# Fitting an antibody Fv to a DUF2158 domain-containing protein

How does a binder hold a surface where charged side chains, greasy ones and exposed backbone lie side by side? Covering a nonpolar group is usually favorable, but covering a polar one costs it contact with water unless the binder supplies a partner. This is the problem posed by the target, a DUF2158 domain-containing protein from Pseudomonadota.

Target sequence: MGIRENFKVGSKVVLNSGGPVMTVKSVESTPLSVRYWCQWFAGKKLEQGQFPQDSLEPVPEAGE

Starting Fv, with its heavy (VH) and light (VL) variable domains: VH: EVQLVESGGGLVQPGGSLRLSCAASGFTISDYEIHWVRQAPGKGLEWVASIDVEKDKTYYADSVKGRFTISADTSKNTAYLQMNSLRAEDTAVYYCARLNTGGGLLRFDYWGQGTLVTVSS VL: DIQMTQSPSSLSASVGDRVTITCRASQSISYYLAWYQQKPGKAPKLLIYSASRLQSGVPSRFSGSRSGTDFTLTISSLQPEDFATYYCQQQYYDVFTFGQGTKVEIK

Structure prediction before any mutation:
Amino acid sequence: MGIRENFKVGSKVVLNSGGPVMTVKSVESTPLSVRYWCQWFAGKKLEQGQFPQDSLEPVPEAGE
Amino acid sequence: EVQLVESGGGLVQPGGSLRLSCAASGFTISDYEIHWVRQAPGKGLEWVASIDVEKDKTYYADSVKGRFTISADTSKNTAYLQMNSLRAEDTAVYYCARLNTGGGLLRFDYWGQGTLVTVSS
Amino acid sequence: DIQMTQSPSSLSASVGDRVTITCRASQSISYYLAWYQQKPGKAPKLLIYSASRLQSGVPSRFSGSRSGTDFTLTISSLQPEDFATYYCQQQYYDVFTFGQGTKVEIK
């Protein structure tokens, strides 16, 4: 029994605490941990960070 | 119209085998996951197996590991559950369901009508 | 293994009552929980996904909420057509465990 990868490269996600919409760049997973490298722009600056799956929420398309 | 139609259920003796089919229409199964969920008479729902058709990744409940095999034939838009070494506790209505994963929002939005498997001497 | 424990196992209520069904996960599942309604002889019907999101076509009297590993399905004003069995299901792990079900009987 392993943690399911819920997001794919290219998925739009946001932190549970708010903040900018991020794009998933890559996924690192084990049966006990799923973590995502995410990218976003802060103005013109490209930022990145790695987040555990539990800290992320999906950003559904309009009409869903 | 999205539909899932199960077939292949019936009466079988313990130790026997059956193959269930889940024929899909109105969508392409390689865009979704197909799951089997069973329900013994008078009992609750039990998840059985899944296939991510595009990635050919399969998962099984511990109760069926080594005995059941889920597969898909994309040319027929159909998923299958091969059930071997059947036991009395496998007696159930077997449903197939589609898992929609769009936007990271998991929804079993369409289910078949179910097919009855009875394992009895 | 992850266990999903529903309570109560059954209940009886009158039309118009507020009904609350709970589901507890034995370990964290984040918001990856769905609720289903099942009537005798029928396939399950999706009510709530992602803990609190209402499926299209489901009446607004149904709602879902989460507090940690405790999840709640609420029917704000029970209707005669709500006689059914309700199931939760975790979707966090690669095995999709159901709760044991809660039977709702209308008096």

Numbering runs sequentially along each chain, with no antibody scheme applied. The site joins the target's N-terminal loop to a stretch of helix, strand and loop near its C-terminus. Binder residues carry a VH or VL prefix, and each mutant is compared with the parent sequence, meaning the best design so far. All structures and binding outcomes here come from computation, and none has been measured.

## 1. VH L106F with VL D94E

VH Leu106 rests against target Arg4, while VL Asp94 touches Met1 and Gly2 and hydrogen-bonds to the Gly2 backbone. Should this double mutant be considered a downgrade from the parent sequence?

Yes, a large predicted downgrade. No reliable bound pose emerges. Both side chains grow and might crowd the target's N-terminal loop, but their effects cannot be separated.

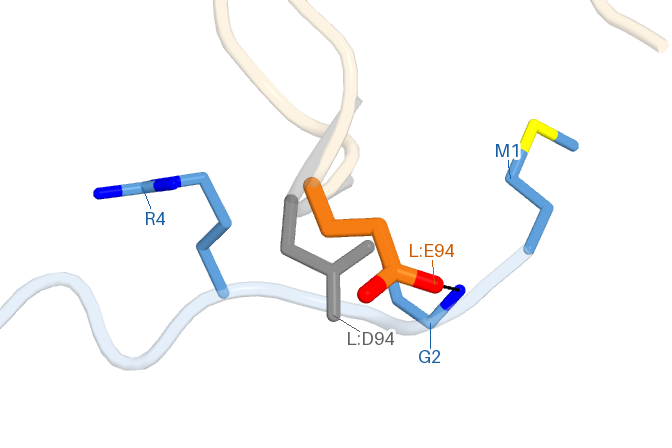
VL D94E near target Met1, Gly2 and Arg4, with the old side chain gray, the new one orange and target residues blue. In every panel, a dashed line is a polar contact in that particular model; the text follows the consensus of the predictions, so the two can differ.

## 2. VL D94F

VL Asp94 bonds to the backbone of target Gly2 through both its main chain and its side chain. Is the binder improved by phenylalanine here?

It appears not; predicted binding worsens sharply, and the complex cannot be modelled with confidence. Phenylalanine adds bulk and cannot replace the side-chain hydrogen bond, so this spot probably suits a short polar residue.

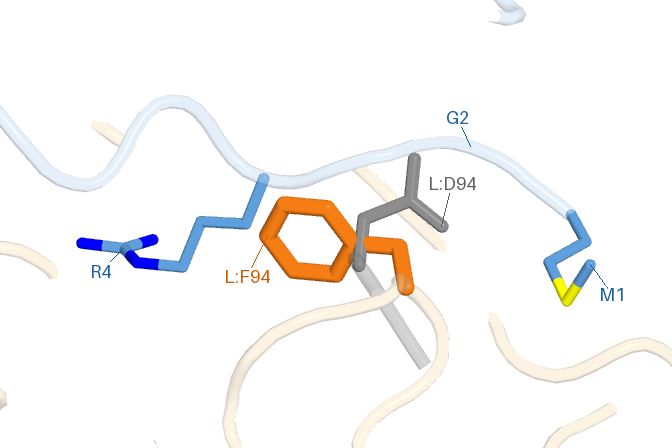
VL D94F beside target Met1, Gly2 and Arg4.

## 3. VH G104A with VL S30N

VH Gly104, in CDR-H3, hydrogen-bonds through its backbone to target Asn6. VL Ser30, in CDR-L1, only grazes Asp54. Is the binder worse after these two substitutions?

No, it is predicted to bind better. VH Ala104 keeps the bond and adds a methyl group against target Phe7, and VL Asn30 reaches the Asp54 backbone with a hydrogen bond. VL Tyr31 slips off Pro58. Either new contact could explain the gain, and both substitutions enter the parent sequence.

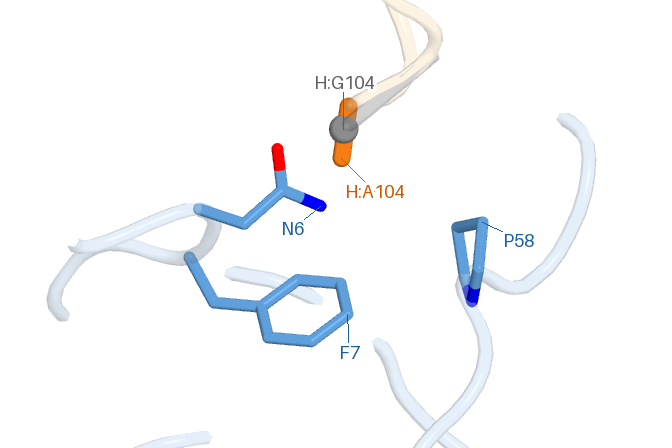
VH G104A with target Asn6, Phe7 and Pro58.

## 4. VL Y93R

VL Tyr93, in CDR-L3, lies across target Met1, Gly2 and Ile3. What happens to affinity when arginine takes its place?

Predicted affinity falls steeply. With no trustworthy pose, the reason must be inferred: a flexible, charged side chain is probably a poor substitute for a flat ring on this largely nonpolar patch.

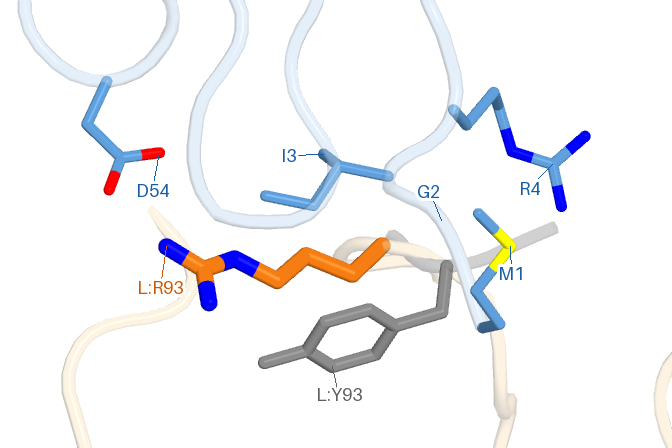
VL Y93R with target Met1, Gly2, Ile3, Arg4 and Asp54.

## 5. VL Q27W

VL Gln27 brushes target Met1. How does tryptophan here look for binding?

Unremarkable, with predicted binding about the same. VL Trp27 finds no lasting contact with the target, so its extra surface apparently goes unused. The parent sequence keeps glutamine.

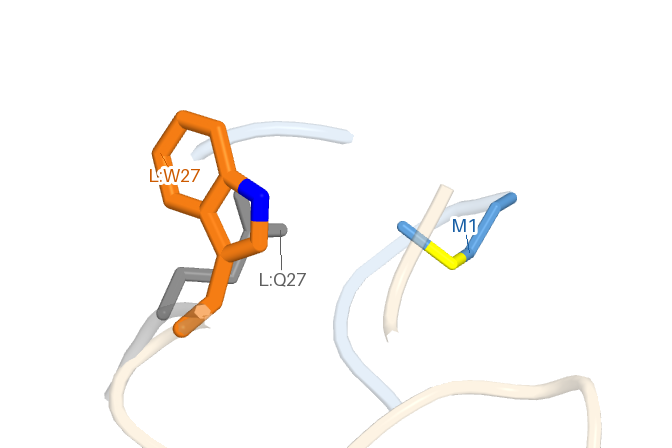
VL Q27W near target Met1.

## 6. VH L99F with VL Y92H

VH Leu99 is just within reach of target Arg4. VL Tyr92 sits against Ile3 and Asp54, hydrogen-bonds to Asp54 and pairs backbones with Arg4. Is this mutant a step down from the parent sequence?

Yes, a long step down in the prediction. VH Phe99 now presses on Arg4, and VL His92 keeps Ile3 and the backbone pairing but loses Asp54. Elsewhere, VH Lys55 gains a salt bridge to Glu5, VH Ala104 trades its Asn6 bond for contact with Pro58, and VH Leu105 leaves Pro58. Losing Asp54 or disturbing CDR-H3 could be responsible, and neither substitution can be blamed alone.

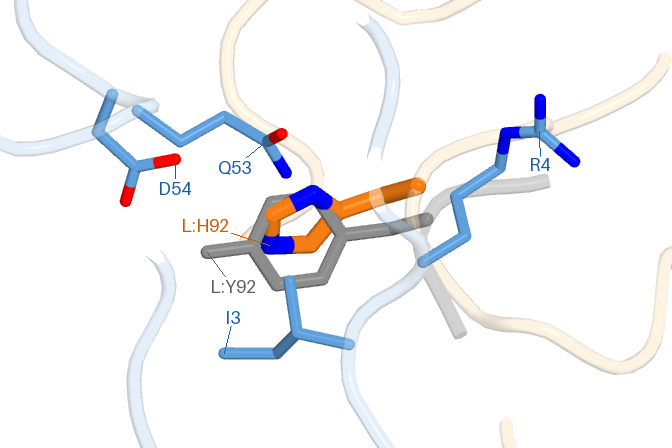
VL Y92H among target Ile3, Arg4, Gln53 and Asp54.

## 7. VL Y32W

VL Tyr32 leans on target Asn6 and hydrogen-bonds to it. Does tryptophan improve the binder?

It appears so, as predicted binding strengthens. VL Trp32 gives up the hydrogen bond but covers both Asn6 and Phe7. Its neighbor VL Tyr31 settles against Glu57 and Pro58 and bonds to the Leu56 backbone. This broader packing seems to outweigh the losses, which include the VH Ala104 bond to Asn6 and the VL Tyr93 contact with Gly2. Y32W is carried forward.

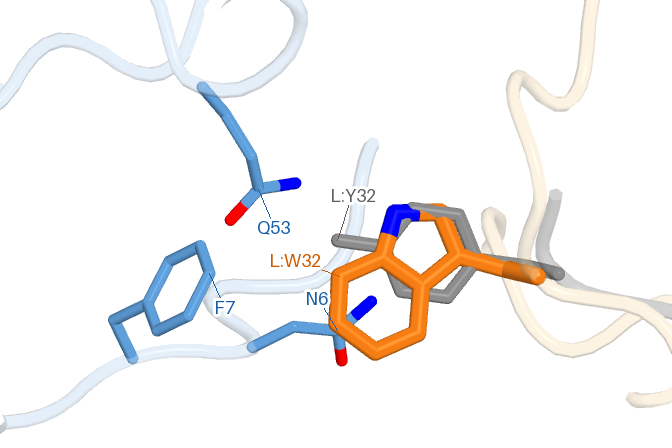
VL Y32W with target Asn6, Phe7 and Gln53.

## 8. VL Y92F

VL Tyr92 touches target Ile3 and Asp54 and offers its hydroxyl to Asp54. Is the binder worse with phenylalanine, which lacks that hydroxyl?

Yes, it is expected to bind worse. VL Phe92 retains the packing and the backbone bond to Arg4, and even adds Gln53, while VL Asn30 closes in on Asp54. The hydrogen bond to Asp54 is gone, however, which suggests that this carboxylate needs a donor when a ring covers it.

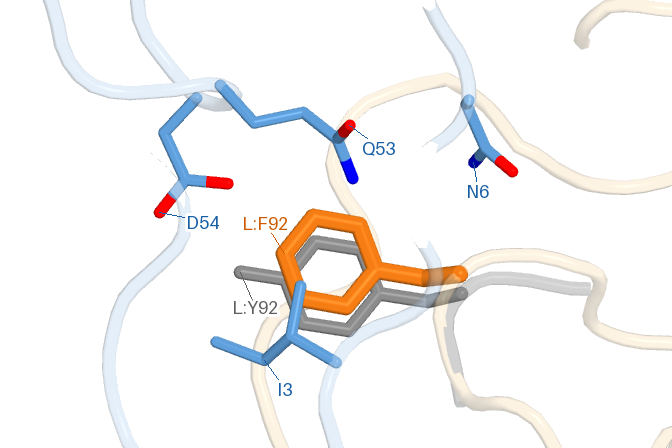
VL Y92F among target Ile3, Asn6, Gln53 and Asp54.

## 9. VL Q91Y

VL Gln91 uses its backbone to hydrogen-bond to target Asn6. What does tyrosine here do to affinity?

Computed affinity drops a long way. The backbone bond survives, VL Asn30 gains contacts with Asp54 and VL Trp32 reaches Gln53, while VL Ile2 loses Met1. These changes do not explain so large a fall.

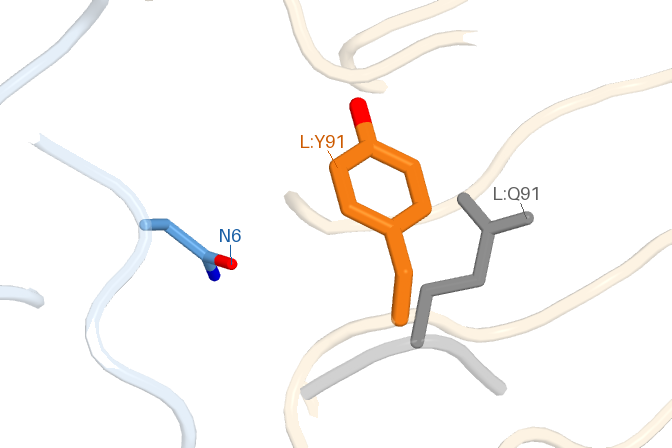
VL Q91Y beside target Asn6.

## 10. VH E33K with VH L106V

VH Glu33, in CDR-H1, forms a salt bridge with target Arg4, and VH Leu106 lies against the same arginine. How does this pair of substitutions look for binding?

Very poor; predicted binding deteriorates, and no convincing complex forms. Lysine would put a positive charge beside Arg4, and the shorter valine would cover less of it. Repulsion is a plausible cause, though this mutant does not isolate it.

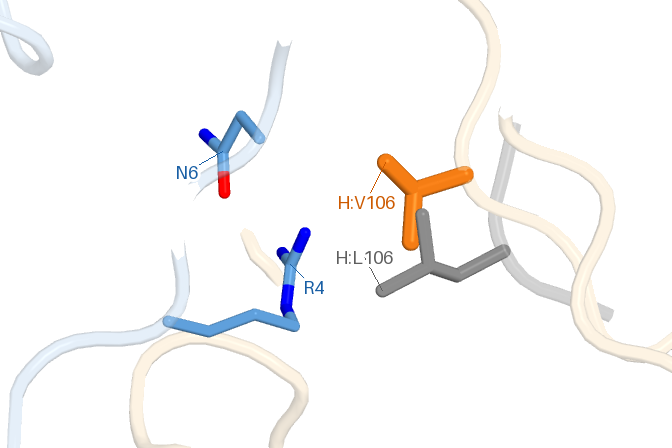
VH L106V near target Arg4 and Asn6.

## 11. VH G102Y

VH Gly102, in CDR-H3, has no persistent contact with the target. Would tyrosine count as a downgrade?

No, the prediction is essentially a lateral move. VH Tyr102 reaches Glu64, the target's last residue. Chain ends are often mobile and wet, so touching one may be worth little. The substitution is not kept.

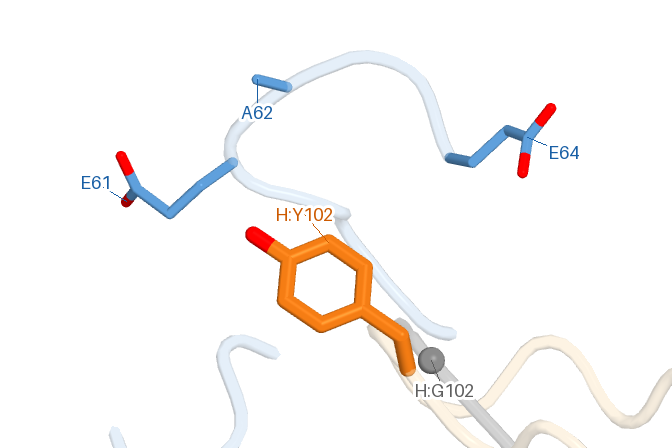
VH G102Y near target Glu61, Ala62 and Glu64.

## 12. VL Y31N

VL Tyr31 covers target Glu57 and Pro58 and hydrogen-bonds to the Leu56 backbone. Is the binder improved by asparagine?

It appears not; modelled binding weakens. VL Asn31 only skims Glu57, and VL Gln91 loses its bond to Asn6. A small amide probably cannot supply the broad surface that the ring lays against this strand.

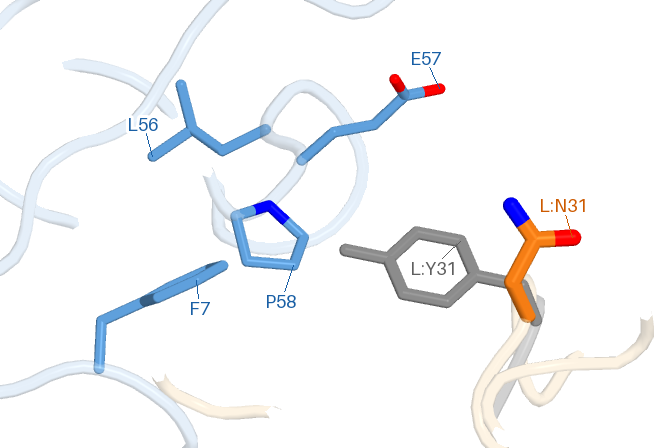
VL Y31N with target Phe7, Leu56, Glu57 and Pro58.

## 13. VL V95I

VL Val95 nestles against target Met1. Does the binder fare worse with isoleucine?

No, it is predicted to bind about the same. VL Ile95 makes the same contact, and the extra carbon seems neither to fill a gap nor to clash. Valine stays.

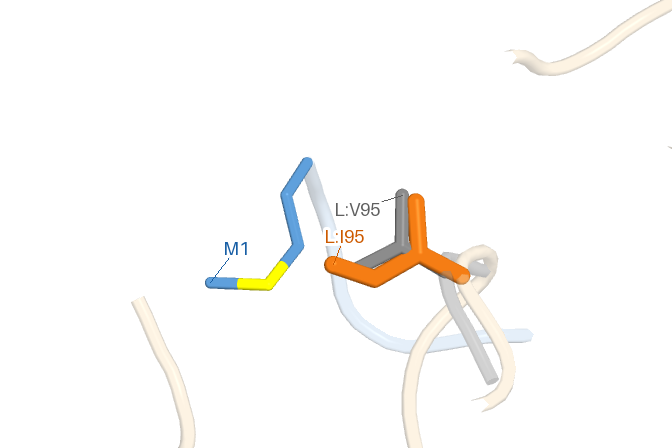
VL V95I beside target Met1.

## 14. VH A104R

VH Ala104 sets its methyl group against target Phe7. What happens to affinity when arginine is introduced?

Affinity is predicted to fall heavily. VH Arg104 leaves Phe7 for Glu61 and the pose shifts, with VH Lys55 pairing with Glu5, VH Gly103 bonding to Ser11 and VH Leu106 meeting Asn6. The long, charged side chain probably cannot fit where the methyl sits, and the new contacts do not compensate.

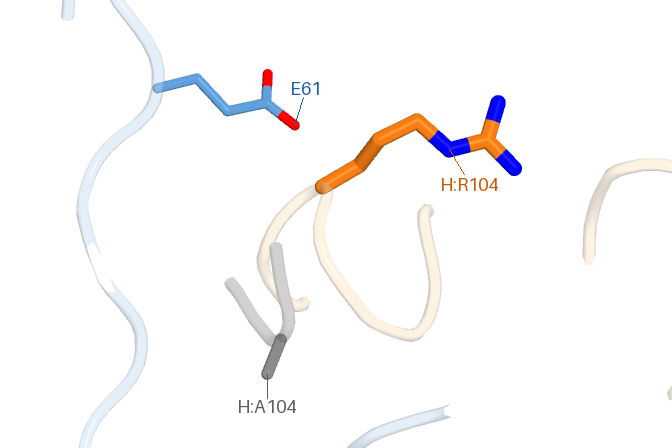
VH A104R near target Glu61, with the old binder laid onto the new pose.

## 15. VH G103W

VH Gly103 makes only glancing contact with target Pro58. What is the outlook for binding with tryptophan?

Predicted binding is essentially unchanged. VH Trp103 spreads over Pro60, Glu61 and Glu64 and hydrogen-bonds to Glu64. As at VH position 102, contact with the acidic tail seems to earn little, and the parent sequence keeps glycine.

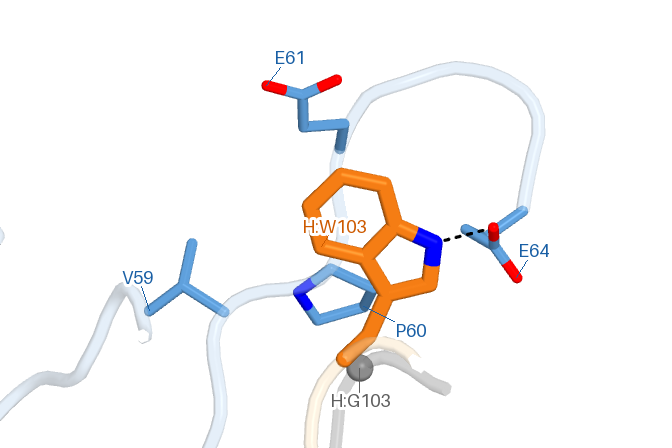
VH G103W with target Val59, Pro60, Glu61 and Glu64.

## 16. VL Y31F

VL Tyr31 lies on target Glu57 and Pro58, with its hydroxyl bonded to the Leu56 backbone. Should the phenylalanine mutant be considered a downgrade?

No, it is a predicted upgrade. VL Phe31 loses the hydrogen bond and keeps both packing contacts. The ring seems to be what matters, and the hydroxyl may cost more to strip of water than its bond returns. Y31F joins the parent sequence.

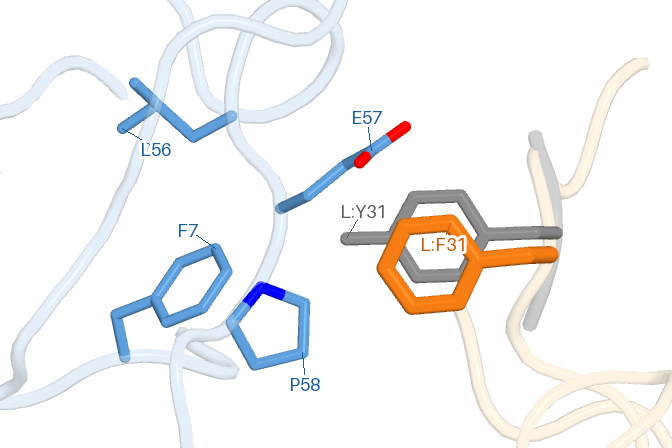
VL Y31F with target Phe7, Leu56, Glu57 and Pro58.

## 17. VL F31I

VL Phe31 rests on target Glu57 and Pro58. Does isoleucine make a better binder?

It appears not; predicted binding worsens. VL Ile31 touches the same residues, but its neighbors rearrange. VL Ser28 bonds to Asp54, VL Asn30 bonds to the Leu56 backbone and VL Trp32 reaches Pro58, while VL Tyr92 loses its bond to Asp54. A branched side chain may fit less well than a flat ring, and that lost bond could add to the cost.

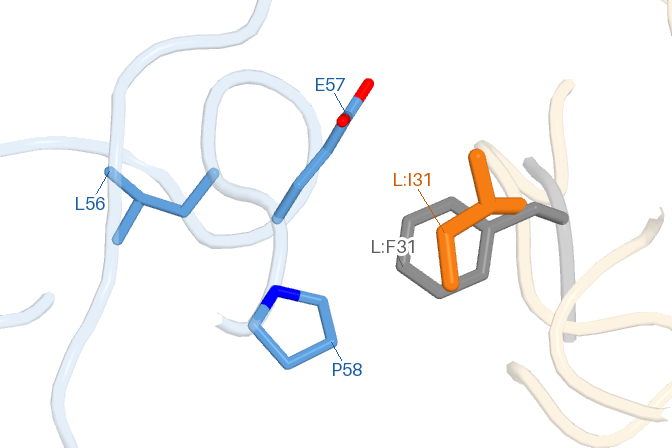
VL F31I with target Leu56, Glu57 and Pro58.

## 18. VL F31H

The parent sequence still has VL Phe31 against target Glu57 and Pro58. Is the binder worse with histidine there?

Yes, it is predicted to bind much worse. VL His31 makes only faint contact with Leu56, Glu57 and Pro58. Aromatic character alone seems insufficient, perhaps because this smaller, more polar ring is more readily drawn into water.

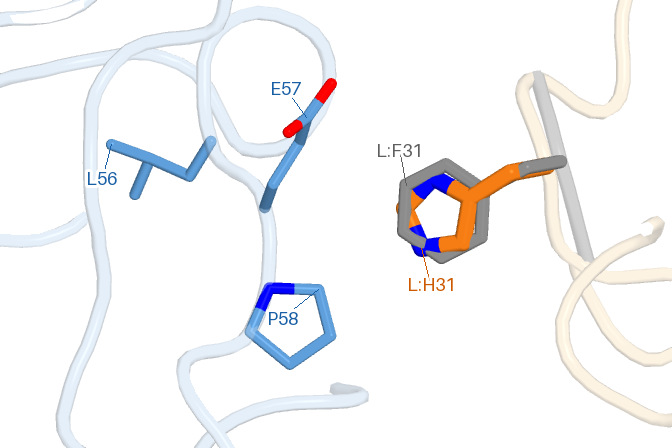
VL F31H with target Leu56, Glu57 and Pro58.

## What this target wants

The best design is the mutant from trial 16, which carries VH G104A and VL S30N, Y31F and Y32W. It is predicted to bind far better than the starting Fv, with a confidently modelled interface.

Its sequence: VH: EVQLVESGGGLVQPGGSLRLSCAASGFTISDYEIHWVRQAPGKGLEWVASIDVEKDKTYYADSVKGRFTISADTSKNTAYLQMNSLRAEDTAVYYCARLNTGGALLRFDYWGQGTLVTVSS VL: DIQMTQSPSSLSASVGDRVTITCRASQSINFWLAWYQQKPGKAPKLLIYSASRLQSGVPSRFSGSRSGTDFTLTISSLQPEDFATYYCQQQYYDVFTFGQGTKVEIK

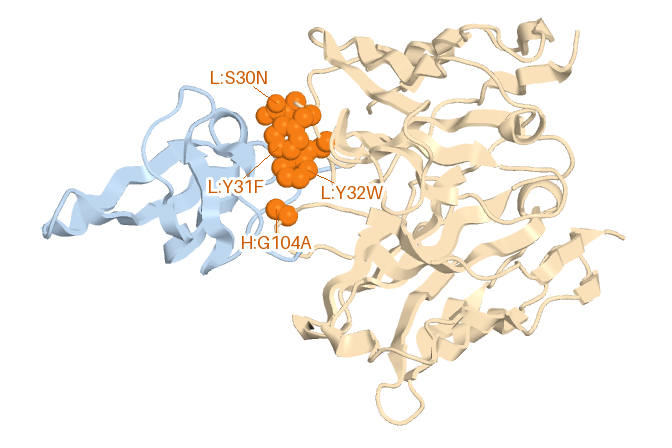
The final complex, with the target pale blue, the binder pale orange and side chains that differ from the start as orange spheres.

The predictions favor a CDR-L3 that follows the target's N-terminal loop closely. VL Asp94 bonds to the Gly2 backbone, VL Tyr93 covers Met1 and Ile3, and VL Tyr92 pairs backbones with Arg4 while giving Asp54 a hydroxyl. VL position 91 does better as glutamine than as tyrosine, and valine or isoleucine serves at VL position 95. Target Arg4 is met by VL Phe96 and by the negative charge of VH Glu33, which is probably worth preserving.

Around target Phe7 and Pro58, the predictions favor well-fitted nonpolar surface: tryptophan at VL position 32 and a six-membered ring, preferably phenylalanine, at VL position 31. VH Leu105 covers Pro58 and Pro60. The small VH Ala104 against Phe7 and the polar VL Asn30 at the Asp54 backbone are favored as a pair.

The predictions argue against arginine at VL position 93 or VH position 104, phenylalanine at VL position 92 or 94, and smaller side chains at VL position 31. Large rings at the rim, near Met1 or the acidic tail, bring no computed gain. Hydroxyls need judging site by site, since the models favor keeping one at VL position 92 and shedding one at VL position 31.